The target was lysozyme, with the sequence: MTSIVNLIELEEGWREKPYFCTEGYPTIGFGFKIGPKGAPLSNYQFKISKAVGAVWLNELVDEFVKDMEKYQHIADALKACNDARKAVLISMAYQMGVDGLAAFKNTLRAVSESRWADAKSGMLNSKWAKQTPERANRHANQMLTGEWDKVYL

The starting minibinder had the sequence: KKKKKKKKDDDDDEEKFFFDFDDDDDEIIEMARKIIRRVIRKLRRLYKNFKKKSKKAGGKEKREVFREYIREHIQLIQDFIQELSELLQ

Co-folded model of the target and the binder:
Amino acid sequence: MTSIVNLIELEEGWREKPYFCTEGYPTIGFGFKIGPKGAPLSNYQFKISKAVGAVWLNELVDEFVKDMEKYQHIADALKACNDARKAVLISMAYQMGVDGLAAFKNTLRAVSESRWADAKSGMLNSKWAKQTPERANRHANQMLTGEWDKVYL
Amino acid sequence: KKKKKKKKDDDDDEEKFFFDFDDDDDEIIEMARKIIRRVIRKLRRLYKNFKKKSKKAGGKEKREVFREYIREHIQLIQDFIQELSELLQ
Repeated sequence: MTSIVNLIELEEGWREKPYFCTEGYPTIGFGFKIGPKGAPLSNYQFKISKAVGAVWLNELVDEFVKDMEKYQHIADALKACNDARKAVLISMAYQMGVDGLAAFKNTLRAVSESRWADAKSGMLNSKWAKQTPERANRHANQMLTGEWDKVYL
Repeated sequence: KKKKKKKKDDDDDEEKFFFDFDDDDDEIIEMARKIIRRVIRKLRRLYKNFKKKSKKAGGKEKREVFREYIREHIQLIQDFIQELSELLQ
């Protein structure tokens, strides 16, 4: 729990008040999208404490995991993962959606078969890695080693 | 580890306690969890319904379906904020 929150905080940031994410969605907290793209922030005049944000994040993670497990190939991959590797998959689903993660079929198969070097290669050979290369590299190395990147500790 | 120490006097403890609430707050945290869980489910259902309506709609109708979705989304968030604020204050 705490390590996944640290990971998401580093990757998504923390803001107590509404803002636009880089894709133009009204957002708050640890990257919680609260409205459709381009909706005026004046619609969302409030703030949250980090304690509330942590509760919110944990509930979102629980829902993402349930959705992830509906895809058999993601469920199989999760079974092969320790906590650090699970957090990588959860973080990817958090960023791109569960359907987006589900499209990494060869990568997820490599994960399910504990072929960590192949999993790293699949992650880095993606549009996602081109769009967010530093995040993708941190996650790919964590997938390879099964150890938390020090920046999340 | 010291990056998260703003909430505490020292930075060497069990260090990553988001459950650094005192014991009297356990009931409040559980109530907050229930409120948050409910709004997440409602927002997911609202989005699914919007996608169905939008797929069936053509032209001008798509715009009206989108406006309805935005209005309902804002209302759900505002109700959620009110509910959560009342709990935590």

All structures and outcomes described here were computed, and none was confirmed by experiment.

The first variant replaced L with Y at binder position 84 and was predicted to bind much more tightly than the starting design. In helix 3, L84 had packed against target V52. The tyrosine kept that contact and also reached target I48, so the larger ring probably covered this hydrophobic patch more fully. The pose shifted as well, bringing binder R41 near the like charge of target K66. This variant became the reference, the best design so far and the base for further replacements.

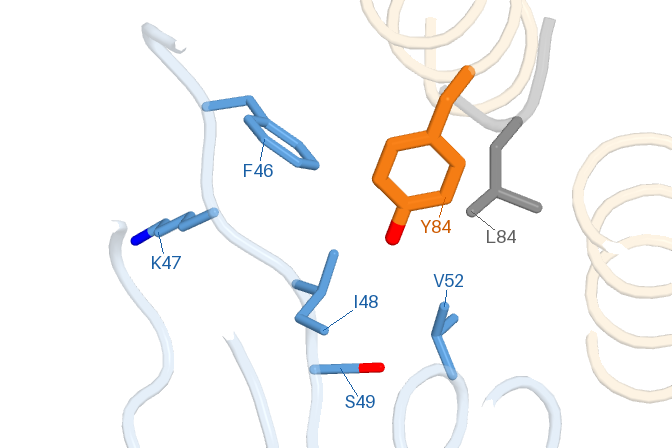
L to Y at position 84 beside target F46, I48 and V52, with the old side chain in gray, the new one in orange and target residues in blue. In every panel, a dashed line is a polar contact in that particular model; a bond that most other predictions lack is treated as absent in the text.

Two replacements, F to M at position 18 and I to V at position 77, together ranked higher than the reference. F18 in helix 2 had made no steady contact, whereas the flexible methionine packed against target T2. In helix 3, the smaller valine retained the contacts of I77 with target I34 and Y44. The added contact may have helped, but the two effects could not be separated. Both replacements were carried forward.

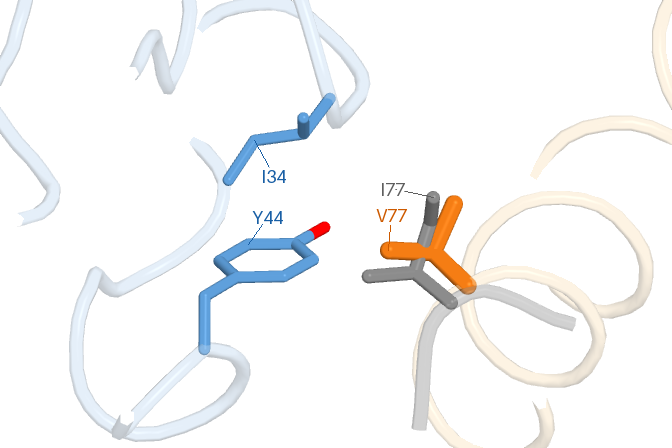
I to V at position 77, with target I34 and Y44.

Combining A to G at position 32 with I to L at position 70 was predicted to be highly damaging. A32 had lacked a steady target contact and I70 had rested on target P36, but the variant could not be placed reliably on the target. Glycine tends to destabilize helices and could have loosened helix 2, while the different branching of leucine could have fitted the proline less well. Neither replacement was kept.

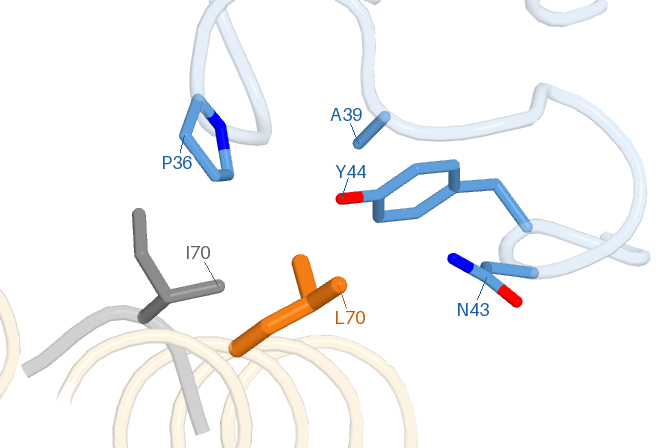
I to L at position 70, with target P36, A39, N43 and Y44.

With I to A at position 74 alone, the binder was predicted to bind much more weakly. I74 had packed against target P36, while alanine made no lasting contact, and binder V77 also lost its hold on target I34. A methyl group was apparently too short to support this part of helix 3 against the target loop. The reference retained I74.

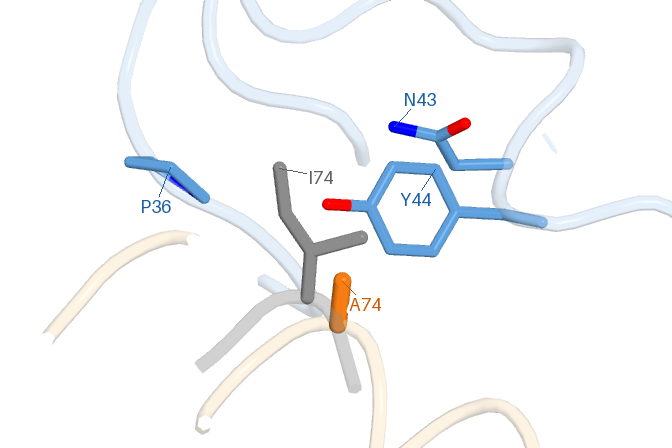
I to A at position 74, with target P36, N43 and Y44.

A variant carrying M to L at position 18 and I to V at position 81 ranked lower. Leucine gave up the methionine's contact with target T2. I81 had lain against target Y44 and F46, and valine, one carbon smaller, reached only F46. Either loss of nonpolar packing could have accounted for the decline, and the variant was dropped.

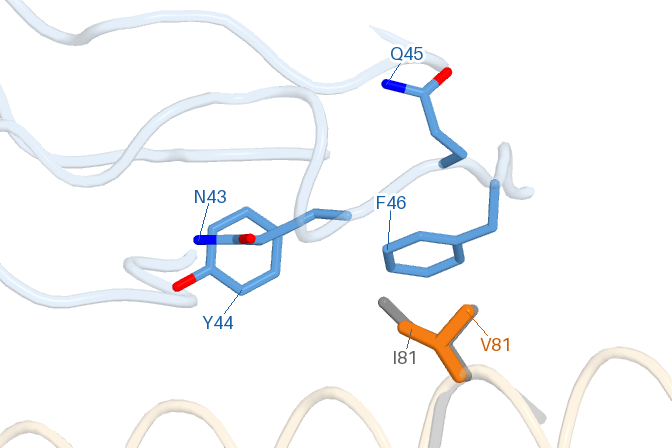
I to V at position 81, with target Y44 and F46.

The next variant combined E to Y at position 15, I to R at position 40 and H to N at position 73, and it ranked far lower. No dependable binding arrangement emerged. In the reference, E15 had no steady partner, I40 packed against target E59 and L60, and H73 lay against target G35 and P36. Placing a long, charged arginine in the nonpolar contact with L60 was a plausible cause, although it was not tested alone. All three replacements were discarded.

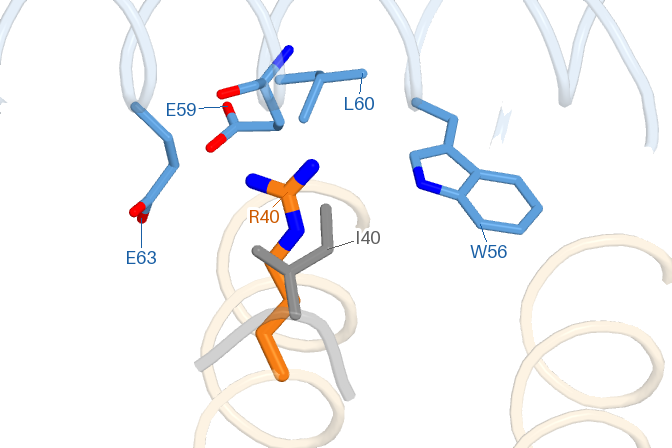
I to R at position 40, with target W56, E59, L60 and E63.

Together, F to W at position 66, H to N at position 73 and I to V at position 81 were predicted to be tolerated, with no clear gain. Tryptophan reached target P36, where F66 had made no steady contact. N73 stayed on P36, left G35, and formed hydrogen bonds to target Y44 and the backbone of I34, while V81 again missed Y44. In the shifted pose, binder I40 gained target W56 and binder Y69 gained P36, but binder I74, V77 and Y84 lost target P36, I34 and F46, respectively. These gains and losses may have cancelled, and the reference stood.

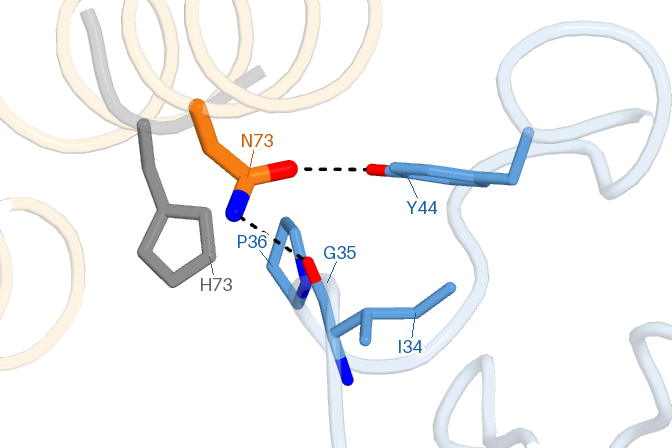
H to N at position 73, with target I34, G35, P36 and Y44.

The combination of F to Y at position 19, R to S at position 37 and I to E at position 74 was predicted to be advantageous. Neither ring at position 19 contacted the target steadily. Serine exchanged the packing and salt bridge of R37 with target E59 for a hydrogen bond to the same residue. E74 kept the packing against target P36 and added packing and a hydrogen bond with target Y44, which suggested that glutamate supplied both the reach alanine had lacked and a polar partner for the tyrosine hydroxyl. Binder R41 no longer lay near target K66, and binder H73 left target G35 and P36. No single replacement could be credited, and all three entered the new reference.

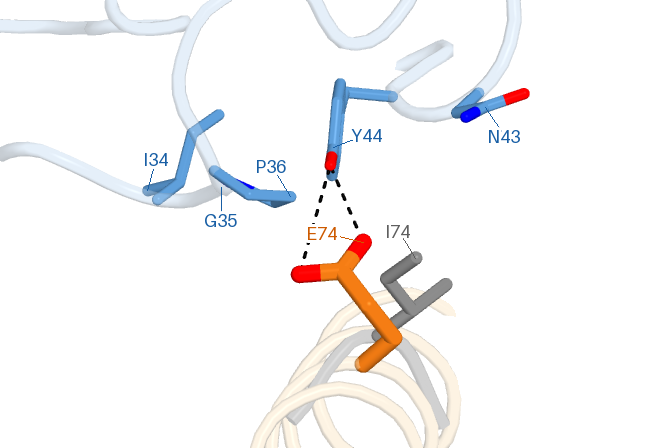
I to E at position 74, with target P36, N43 and Y44.

Much weaker binding was predicted for R to Y at position 33 with I to M at position 70. Tyrosine kept the packing of R33 on target V55 and E59 and added W56, but could not form the salt bridge to E59. Methionine, like isoleucine, rested on target P36. Along helix 2, binder I36 lost target E59, I40 traded target L60 for W56, and R44 lost its salt bridge to target D67. New contacts from binder H73 to target P36 and Y44 apparently did not compensate. The lost charge pairing with the acidic target helix offered a likely explanation, though M70 could have contributed. The pair was not adopted.

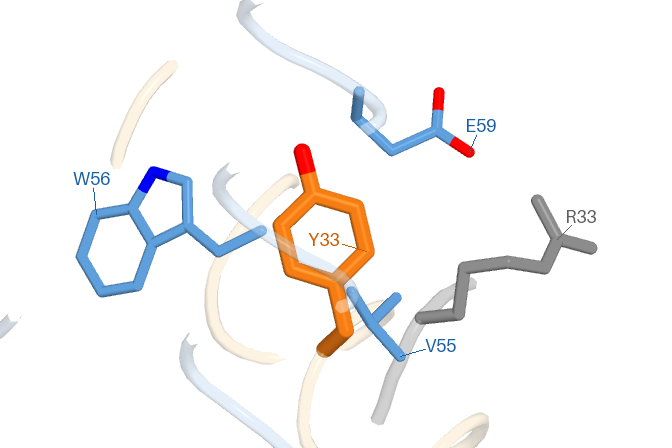
R to Y at position 33, with target V55, W56 and E59.

Replacing Q with N at position 78 left the ranking essentially unchanged. Q78 had formed a hydrogen bond to the backbone of target N43, which the shorter asparagine only grazed. That bond therefore seemed to contribute little. The reference kept Q78.

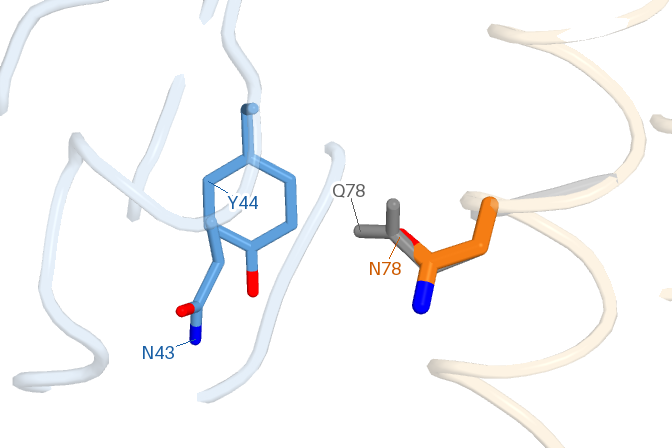
Q to N at position 78, with target N43 and Y44.

A variant with S to A at position 37, R to L at position 41 and E to F at position 74 was predicted to bind more weakly. Alanine lost the serine's hydrogen bond and scarcely met target E59. Leucine only brushed target E63, where R41 had had no steady contact. Phenylalanine packed against target N43, giving up the packing of E74 on P36 and Y44 and its hydrogen bond to Y44. Added hydrophobicity seemed a poor substitute for these polar contacts, and the variant was set aside.

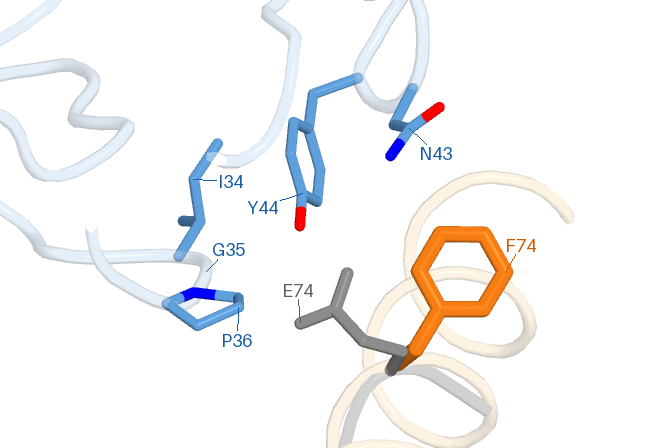
E to F at position 74, with target P36, N43 and Y44.

On its own, E to Y at position 15 was predicted to be tolerated, without a gain, and was not retained. The glutamate had no steady contact, and the tyrosine made only a glancing one with target T2. Since H to N at position 73 had also appeared in a tolerated variant, suspicion for the earlier three-way loss fell further on arginine at position 40, although the backgrounds differed.

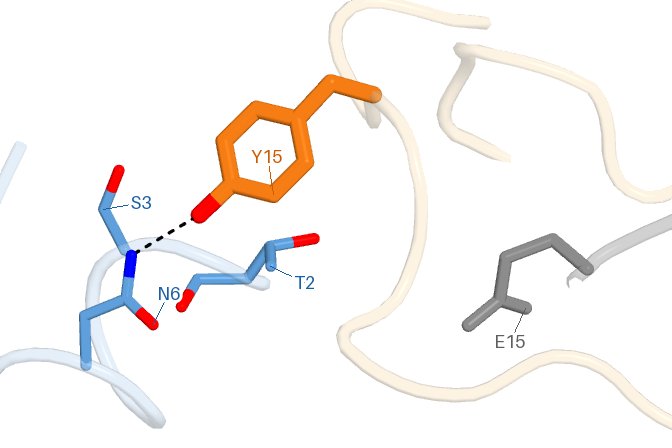
E to Y at position 15, with the old binder laid onto the new pose, near target T2, S3 and N6.

Introducing Y to F at position 19, Q to N at position 78 and Y to L at position 84 gave a far lower rank, and the complex could not be modelled with confidence. In the reference, Y19 had no steady contact, Q78 bonded to the backbone of target N43, and Y84 covered target F46, I48 and V52. Because N78 had been tolerated alone and tyrosine at position 84 had produced a large gain, removal of that ring was the most likely cause. The reference was unchanged.

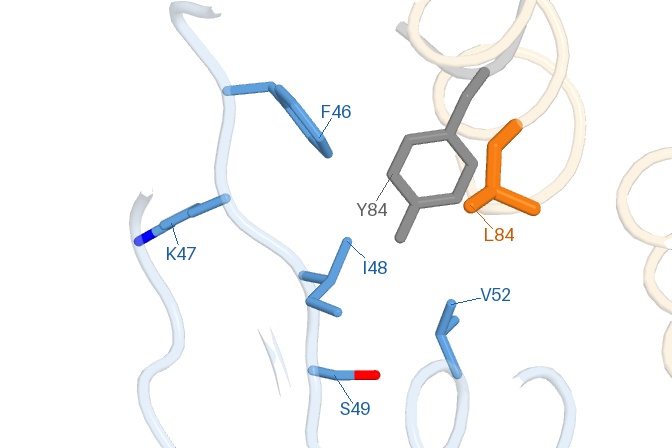
Y to L at position 84, with target F46, I48 and V52.

Pairing Y to F at position 19 with I to V at position 81 was predicted to be strongly damaging. Position 19 had no steady contact with either ring, while valine once more kept target F46 and lost target Y44. That lost packing was the only evident change at the interface, and the pair was rejected.

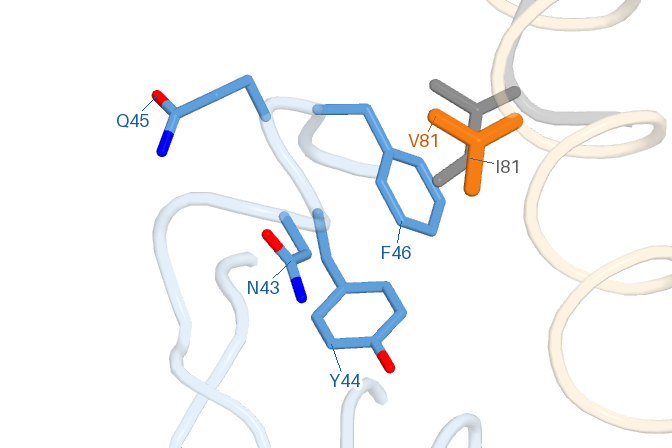
I to V at position 81, with target Y44 and F46.

Y to F at position 19 alone ranked about level with the reference, which kept Y19. Neither side chain engaged the target, and the hydroxyl appeared dispensable. This pointed to valine at position 81 as the main source of the preceding loss. Its earlier tolerance alongside W66 and N73 may have depended on the shifted pose and added contacts of that variant.

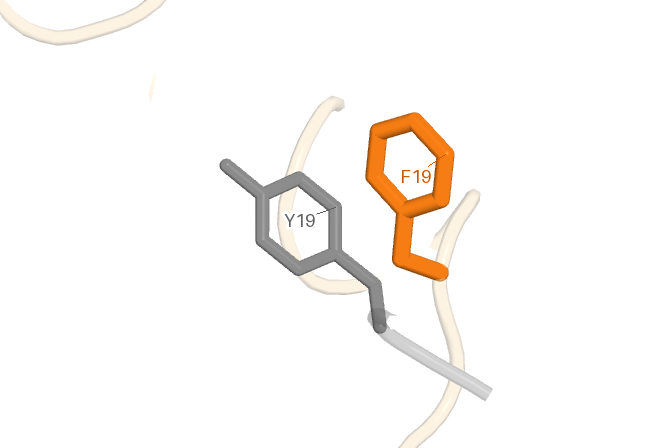
Y to F at position 19, with no target residue close enough to be drawn.

No appreciable change in binding was predicted for D to N at position 13. Neither residue had a steady target contact. Elsewhere, binder K48 formed a salt bridge with target D67, but this brought no clear benefit, and the replacement was not carried forward.

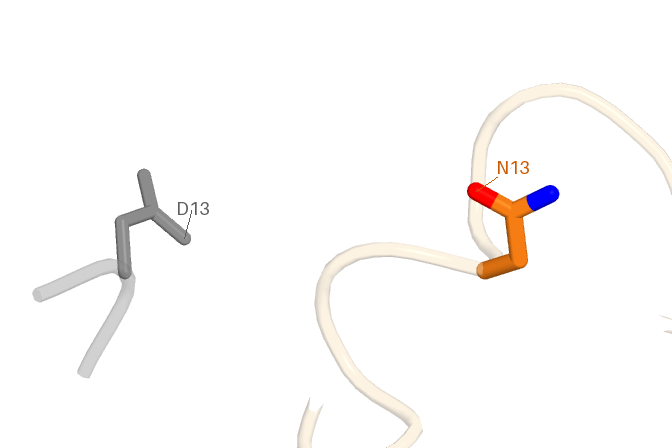
D to N at position 13, with the old binder laid onto the new pose and no target residue close enough to be drawn.

A variant combining Y to F at position 19, A to G at position 32 and I to V at position 81 ranked far lower. Its placement on the target was too uncertain to assign contacts. In the reference, Y19 made no steady contact, A32 now packed against target V52, and I81 lay on target Y44 and F46. Glycine removed the contacting methyl group and may have weakened the helix, but F19 with V81 had already caused a large loss, so its own effect remained unresolved. The variant was discarded.

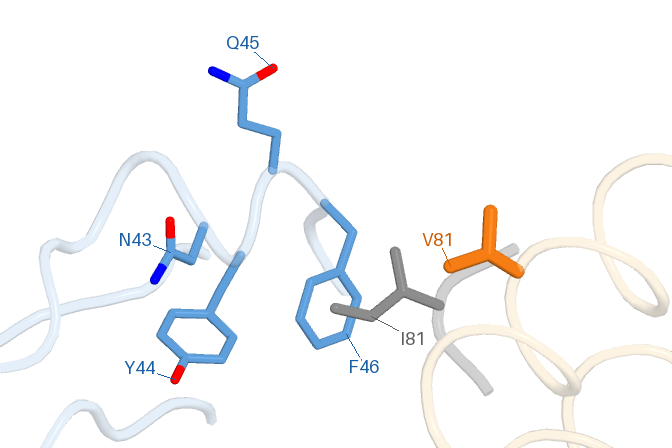
I to V at position 81, with the variant laid onto the earlier design's pose, beside target Y44 and F46.

The best design overall carried M18, Y19, S37, E74, V77 and Y84. It had a confidently modelled interface and was predicted to bind much more tightly than the starting design. Its sequence was: KKKKKKKKDDDDDEEKFMYDFDDDDDEIIEMARKIISRVIRKLRRLYKNFKKKSKKAGGKEKREVFREYIREHEQLVQDFIQEYSELLQ

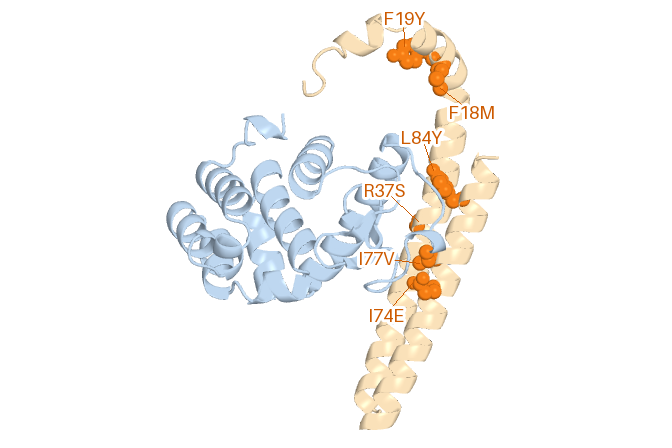
The whole final complex, with the target in pale blue, the binder in pale orange and side chains that differ from the start as orange spheres.

Overall, the predictions favored a binder that met the target's loop and adjoining hydrophobic patch with helix 3. The best-supported features were a large aromatic side chain, tyrosine, at position 84 over target F46, I48 and V52; isoleucine at 81, spanning target Y44 and F46; and a side chain at 74 long enough to reach target P36, with glutamate also bonding to Y44. Binder I70, V77 and F80 added nonpolar packing on target P36, Y44, F46 and W56.

On helix 2, the predictions favored nonpolar A32, I36 and I40 against target V52, W56 and L60, flanked by partners for the acidic residues: R33 and S37 for target E59, and R44 for target E63 and D67. Positions 13, 15, 19 and 78 tolerated the single replacements tried. The predictions argued against shrinking the side chains at 74, 81 or 84. On the weaker evidence of combined replacements, they also disfavored glycine at 32, tyrosine at 33, arginine at 40 and phenylalanine at 74.